# A nanobody against a type 11 methyltransferase

Let's begin with a phenylalanine. It sits on a helix of our target, methyltransferase type 11 from Pseudomonadota, and the starting nanobody surrounds it with side chains from CDR1, CDR2 and the framework.

Here is the target: MTTTHFSEYVEQHSSPQTIFVLGGGPSLKKHDLTPLNTPEHFVICCNQAFQLIPSAKITHHSDYAWWEQYQFRLASEFRGDFITGCGLGNSKTYPKAVTELKITPPTQWEQLFSSTMQVYGNNCGLQAMCIAHLFQPQNIVLIGFDFKTENGQSHGYATENSASIKRYESFWRMFLRDFTDFEKIKAKQWKKVFTDHPLPSIWNINPDSALSIYDRSKNLSDFL

And here is the starting binder: QVQLVESGGGLVQAGGSLRLSCAASGRTEDVNLTGWYRQAPGKQRELVAAINKDGSTGYGDFVKGRFTISRGNAKNTVYLQMNSLSVEDTAVYYCAAFEFPKRYVVGMRTTVLSYWGQGTQVTVSS

Co-folded model of the target and the binder:
């Protein structure tokens, strides 16, 4: 049995054709996700999305309270690796099975991509997309990256502690700005860190998404 | 390396209560989570309640405050207090224990070791 650090995992899985990143938006329900429920596809699930795709390679979360609540379902239901971009106080720890990435602060943007043990973003979706970049894929496909309500719903799955819609809308405006900031920082850092590798193409497969800075012209089937 | 023995199942009237017990033996020091899962005929196994080493608890959505998981004084026994039972709670209830890997293993999904009891039948009559 081989014991290795996450950086070795990234090296061994470098340059996949496509990484699918599942967010939490209501558009998740518009897709037949069944073909993605296999380790043959490279899928990163944010938060409760792991319940839709239990055979995904990675589940990601950014809040310790989420782990406290969902660790029990992960233990019995999920087959892939556990990753988090959460800061902890001294009184709390993750089990060794959880790979802990440190958050790159926006003020230290020159550190973006300098280590596979670091992640950028103030929300789970952005962090997961940043993690996908570490593998240098040709394509990153965003599913459930909506950042707006649909039919009065803020998520494509049940949540146990739903916030009011107005509170989510305030967060979404801030998160949309953070994606734009990430792209500006990425433009400065990519060639410096990944000298001979082209930038991944990013596709958002919800044409109605409020996250409008990525190409929305393709469907899930175009990447299967 | 870990054996789990359930007790306390049986037949109960709707609206009634039942207390399940799970006694763990063997190499229990490495167990991170212990809990209860249930399976009704033709359905997938689902989380009922679980408790970790530090006392944090988690519950299945259907529980809605009706069930409580707790740990005994010796910490090798876990209890599930089930109140306000309905016909939909009829299932085989399994005690399960989970051990997270002590270090990351590249190229494999995270291997969570699981240990399961034989199950105890809970039947709720109307």
């Amino acid at each position: 049995m081989t014991t290795t650090h996450f950086s070795e995992y990234v090296e061994q899985h470098s340059s996949p054709q496509t990484i699918f990143v599942l967010g939490g938006g209501p558009s998740l329900k518009k897709h037949d996700l069944t073909p993605l429920n296999t380790p043959e596809h490279f899928v990163i699930c944010c938060n409760q999305a792991f319940q839709l795709i239990p055979s995904a390679k990675i589940t990601h979360h950014s809040d310790y309270a989420w782990w406290e609540q969902y660790q029990f379902r992960l233990a019995s239901e999920f087959r892939g690796d556990f990753i988090t971009g959460c800061g902890l106080g001294n009184s709390k720890t993750y089990p060794k099975a959880v790979t802990e990435l440190k958050i790159t602060p926006p003020t230290q943007w020159e550190q973006l991509f300098s280590s596979t043990m670091q992640v950028y973003g103030n929300n789970c979706g952005l962090q997961a997309m940043c993690i996908a970049h570490l593998f240098q894929p040709q394509n990153i496909v965003l599913i459930g990256f909506d950042f707006k309500t649909e039919n009065g719903q803020s998520h494509g799955y049940a949540t146990e502690n739903s916030a009011s819609i107005k509170r989510y809308e305030s967060f979404w405006r801030m998160f949309l700005r953070d994606f734009t900031d990430f792209e500006k920082i990425k433009a400065k850092q990519w060639k410096k860190v990944f000298t001979d590798h082209p930038l991944p193409s990013i596709w958002n497969i919800n044409p109605d998404s409020a996250l409008s800075i990525y190409d929305r012209s393709k469907n899930l089937s175009d990447f299967l | 390396q870990v054996q789990l023995v359930e007790s306390g199942g049986g037949l109960v009237q709707a609206g009634g209560s039942l207390r399940l017990s799970c006694a763990a033996s063997g190499r229990t020091e490495d167990v991170n989570l212990t809990g209860w899962y249930r399976q009704a005929p033709g359905k997938q196994r689902e989380l009922v309640a679980a408790i970790n080493k530090d006392g944090s608890t988690g519950y299945g959505d259907f529980v809605k405050g009706r069930f409580t998981i707790s740990r005994g004084n010796a910490k090798n026994t876990v209890y599930l207090q089930m109140n306000s039972l309905s016909v939909e709670d009829t299932a085989v209830y399994y005690c399960a224990a989970f051990e997270f890997p002590k270090r990351y293993v590249v190229g494999m999904r995270t291997t969570v070791l699981s240990y399961w009891g034989q199950g105890t039948q809970v039947t709720v009559s109307s």

Numbering runs sequentially along each chain, with no antibody scheme, which makes that phenylalanine Phe72. Beside it, the binder's long CDR3 reaches across target Trp67, Phe82, Asp81 and His5. Every structure and binding outcome here is a computational estimate, and none has been measured. Each variant is built on the running best and compared with it.

## CDR3 at the target's Arg79 loop

We start with p.Arg109Glu. In CDR3, Arg109 lies against target Arg79 and Gly80 and hydrogen-bonds to the Arg79 backbone. The computed result is much weaker binding. The variant finds no reliable pose, so we have no new contacts to read. Glutamate cannot donate that hydrogen bond, which may matter in the starting loop. We keep arginine.

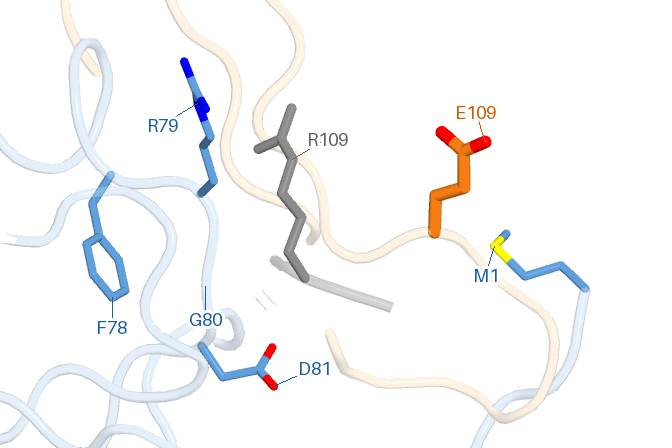
The p.Arg109Glu variant is laid onto the earlier pose, with the old side chain gray, the new one orange, and target residues including Arg79, Gly80 and Asp81 blue. Throughout, dashed lines are the polar contacts of just the one model drawn; the text goes by what most predictions agree on, which may be fewer bonds.

## CDR2 along the helix

Next comes p.Ser56Ile, at a CDR2 serine that only grazes target Glu68 and Phe72. When introduced into this binder, it is predicted to improve binding. Isoleucine rests against Glu68, probably covering the hydrocarbon part of that side chain as serine cannot. This becomes the running best.

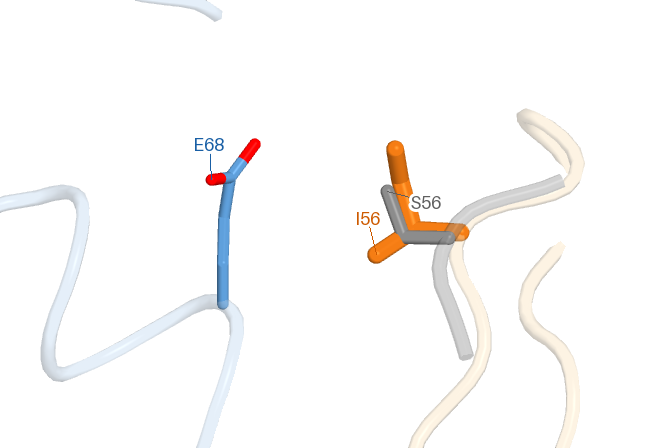
Here p.Ser56Ile appears beside target Glu68.

Nearby, p.Asn52Val replaces an asparagine that hydrogen-bonds to target Gln71 and leans on Phe72. If this mutation were made, binding would probably be compromised. Valine still meets Phe72 but has no amide to offer Gln71. Binder Leu47 also loses Phe72, and binder Asp61 loses its salt bridge to target Arg73, suggesting a disturbance along the helix. Asn52 stays.

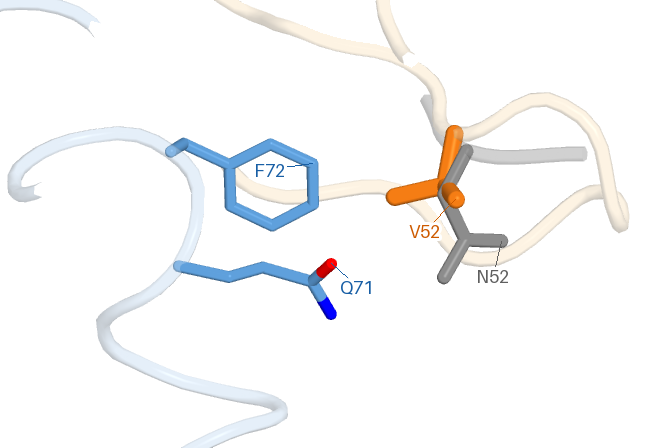
The mutation p.Asn52Val is shown with target Gln71 and Phe72.

## CDR3 around the target's Phe82 and Ala97

Now take p.Pro101Trp, at a CDR3 proline whose backbone hydrogen-bonds to that of target Ala97. The calculation gives much weaker binding. For all its size, tryptophan hardly reaches Ala97, and binder Phe100 loses that residue too, although binder Met108 picks up target His5. Proline likely helps shape this stretch of loop, and it stays.

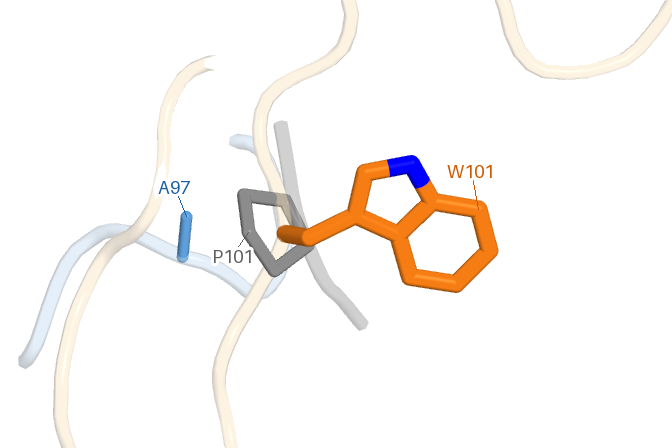
This view shows p.Pro101Trp and target Ala97.

Further along CDR3, p.Thr111Pro changes a threonine with no lasting target contact. In this binder, it is expected to improve binding. Proline settles against target Gly80 and Phe82. Meanwhile binder Tyr104 gains a hydrogen bond to target Asp81 and contact with Ala97, and binder Val105 reaches target His5. The ring plausibly supplies nonpolar surface while restraining the loop in a useful shape. Pro111 joins Ile56 in the running best.

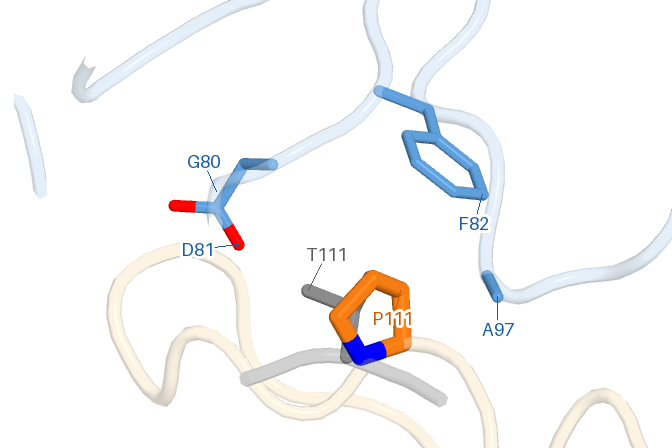
Target Gly80, Asp81, Phe82 and Ala97 are drawn around p.Thr111Pro.

What about p.Phe100Leu? This CDR3 ring sits among target Trp67, Pro95 and Ala97. If it became leucine, binding would probably be severely compromised. Leucine keeps those same partners, but binder Tyr104 lets go of Asp81 and Ala97, and binder Val105 leaves His5. New contacts, from binder Pro101 to Ala97 and between the backbones of Tyr104 and target Thr4, apparently don't compensate. The patch may need a broad aromatic ring to seat the loop, so Phe100 remains.

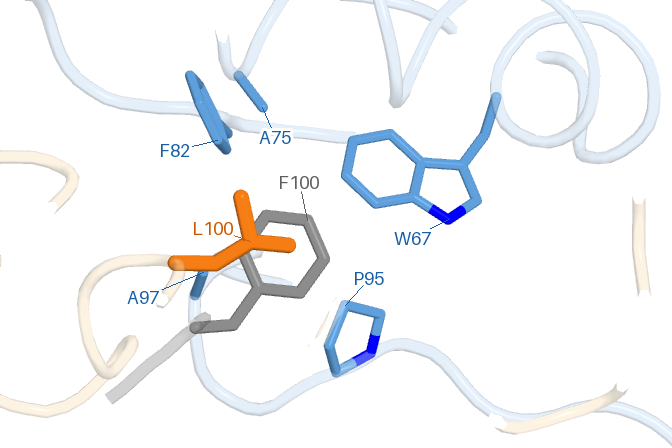
Here p.Phe100Leu sits among target Trp67, Ala75, Phe82, Pro95 and Ala97.

## The middle of CDR3

The next variant combines p.Arg103Asp and p.Arg109Glu. Binder Arg103 has no steady partner. Arg109 now touches target Pro39 and Gly80 and hydrogen-bonds to the backbones of target Ser55, Ala56 and Arg79. Computed for the pair: much weaker binding. Neither acid holds a target contact, and the binder shifts its pose. The large swing in charge could be responsible, but we cannot assign it to either mutation. The pair is dropped.

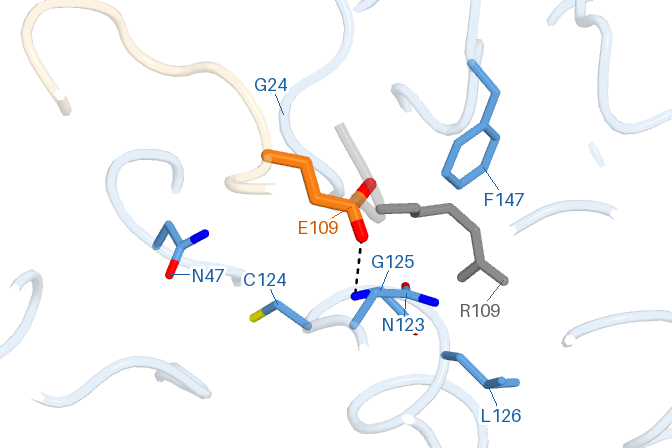
For p.Arg109Glu in the double variant, the old binder is laid onto the new pose, with target residues including Gly24, Asn47, Asn123 and Phe147.

Now p.Arg109Glu comes alone, replacing that same arginine beside target Pro39 and Gly80. Introduced into this running best, it has essentially no predicted effect on binding. Glutamate merely brushes target Asp81. Recall how costly this mutation looks in the starting design: perhaps Ile56 and Pro111 make the arginine's contacts dispensable. The running best is unchanged.

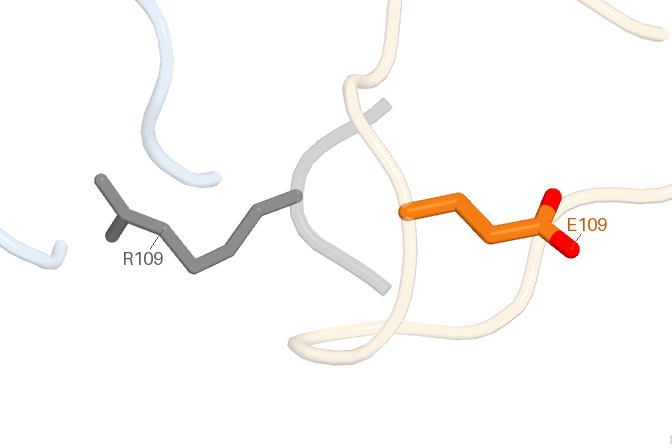
For p.Arg109Glu alone, the old binder is laid onto the new pose, with no target residue near enough to draw.

With p.Val105Ser, we change the CDR3 valine lying against target His5. Were this mutation made, binding would probably suffer. Serine only skims His5 and Asp81, while binder Tyr104 trades Asp81 and Ala97 for His5. A small polar side chain presumably covers the histidine ring less well. We keep valine.

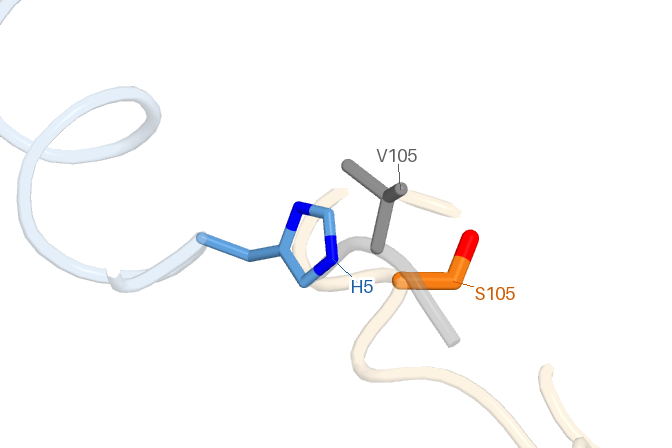
The mutation p.Val105Ser appears next to target His5.

## CDR2 beside the target's Gln71

Back in CDR2, p.Asn52Tyr replaces the asparagine that bonds to target Gln71 and touches Phe72. Computed binding is far weaker, and no dependable pose emerges. Tyrosine may simply be too large here. Taken with valine, it suggests that this position suits a compact hydrogen-bonding side chain, and Asn52 stays.

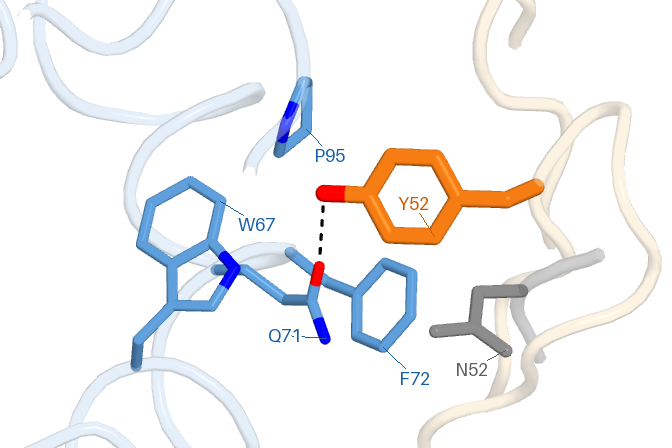
Target Trp67, Gln71, Phe72 and Pro95 are shown with p.Asn52Tyr.

## CDR3 near the target's Lys96

Consider p.Lys102Tyr together with p.Arg109Ser. Binder Lys102 scarcely meets target Lys96, and Arg109 has the backbone bonds and neighbors we have just met. When introduced together, these mutations are predicted to impair binding. Tyrosine lies against Lys96, serine finds no stable partner, and binder Arg103 forms a salt bridge with target Asp81. However, binder Tyr104 loses its bond to Asp81, and both it and Phe100 leave target Ala97. Those losses may outweigh the gains, though we can't separate the mutations. Neither is kept.

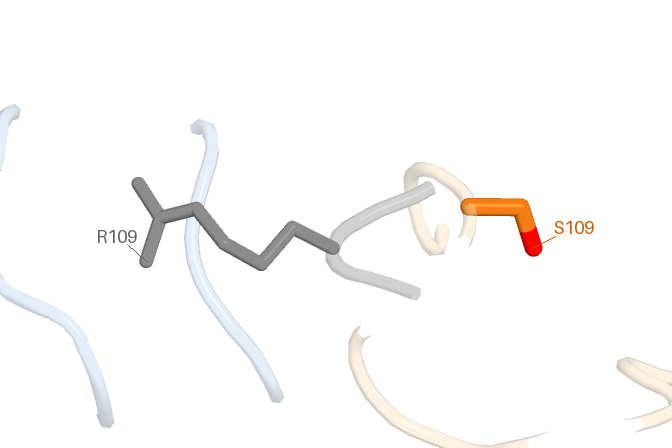
For p.Arg109Ser, the old binder is laid onto the new pose, and no target residue lies within drawing range.

Next is p.Pro101Gly. In the running best, this proline makes only glancing contact with target Lys96 and Ala97. If glycine took its place, binding would likely be compromised. Glycine just brushes Lys96, while binder Tyr104, Val105 and Val106 lose target Ala97, His5 and Phe6, respectively. As with tryptophan, I would infer that the loop misses proline's constraint. Pro101 is retained.

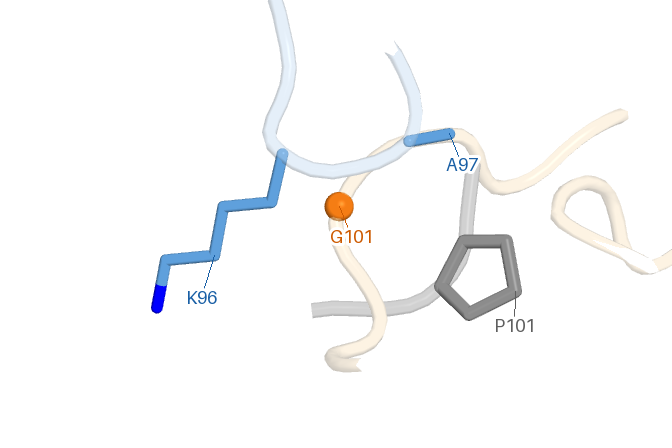
Here p.Pro101Gly is drawn with target Lys96 and Ala97.

## CDR1 on the helix, together with CDR3

Now we pair p.Leu33Val with p.Gly107Arg. In CDR1, Leu33 nestles against target Gln71 and Phe72, and in CDR3, the Gly107 backbone hydrogen-bonds to target Asp81. Computed for this variant: weaker binding. The shorter valine keeps only Phe72, and arginine loses the Asp81 bond and just grazes target Gln12. Binder Pro101 gains a backbone bond to target Ala97, but binder Tyr104, Val105 and Val106 give up target Asp81, His5 and Phe6, respectively. Shorter reach in CDR1 or the loss of glycine's backbone freedom could each contribute. Both mutations are set aside.

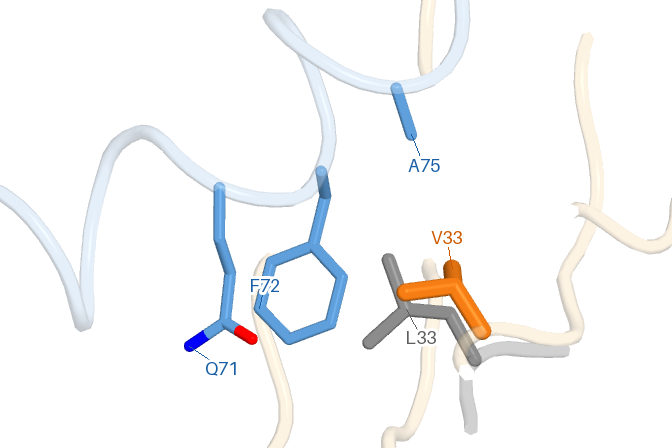
This view shows p.Leu33Val with target Gln71, Phe72 and Ala75.

Then we pair p.Leu33Ile with p.Arg103Asp, changing the same leucine on Gln71 and Phe72 and the CDR3 arginine that lacks a steady partner. Introduced into this binder, they are predicted to improve binding. Isoleucine keeps both helix partners, and aspartate stays unengaged. Binder Val106 gains target His5, and framework Trp116 gains target Ser76. A subtle reseating is possible, but the contacts don't reveal which mutation helps. Both are carried forward.

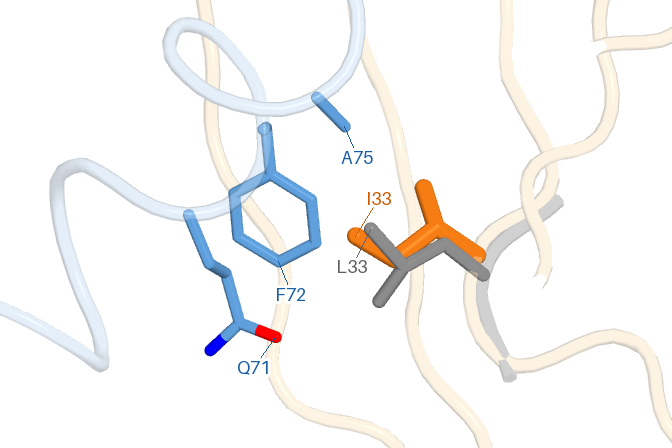
This view shows p.Leu33Ile with target Gln71, Phe72 and Ala75.

## The whole interface

That variant is the overall best, carrying p.Leu33Ile, p.Ser56Ile, p.Arg103Asp and p.Thr111Pro. Its predicted binding is far better than the starting design's, and its interface is modelled with confidence.

Here is its sequence: QVQLVESGGGLVQAGGSLRLSCAASGRTEDVNITGWYRQAPGKQRELVAAINKDGITGYGDFVKGRFTISRGNAKNTVYLQMNSLSVEDTAVYYCAAFEFPKDYVVGMRTPVLSYWGQGTQVTVSS

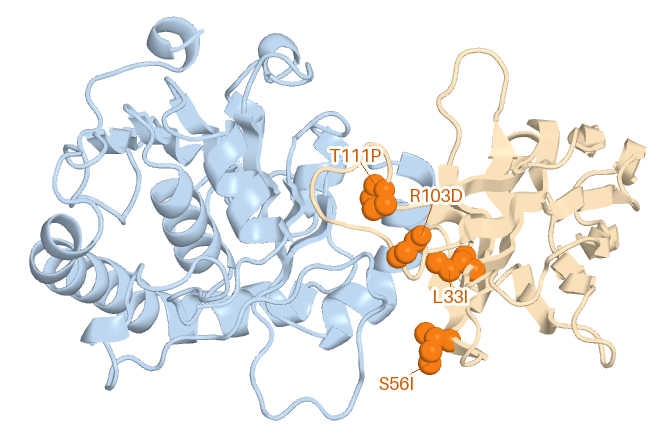
The final complex shows the target in pale blue and the binder in pale orange, with side chains that differ from the start as orange spheres.

So what does this target want? Around its Phe72, the predictions favor a nonpolar surround from binder Ile33, Leu47 and Ala50, with compact, polar Asn52 bonding to target Gln71. Binder Tyr37 bonds to the helix backbone, and binder Asp61 pairs with target Arg73. Isoleucine is also favored over serine at binder position 56, although its Glu68 contact is not a steady feature of the final model.

In CDR3, they favor aromatic Phe100 against target Trp67 and Pro95, prolines at 101 and 111, and nonpolar Pro111 and Val112 over target Phe82. Binder Tyr104 and the Gly107 backbone hydrogen-bond to target Asp81, while the valines at 105 and 106 cover target His5.

They disfavor valine or tyrosine at binder position 52, leucine at 100, tryptophan or glycine at 101, serine at 105, and acids at 103 and 109 together. Above all, they favor keeping CDR3 seated against the target's Asp81, Ala97 and His5 over gaining a new contact at the expense of those.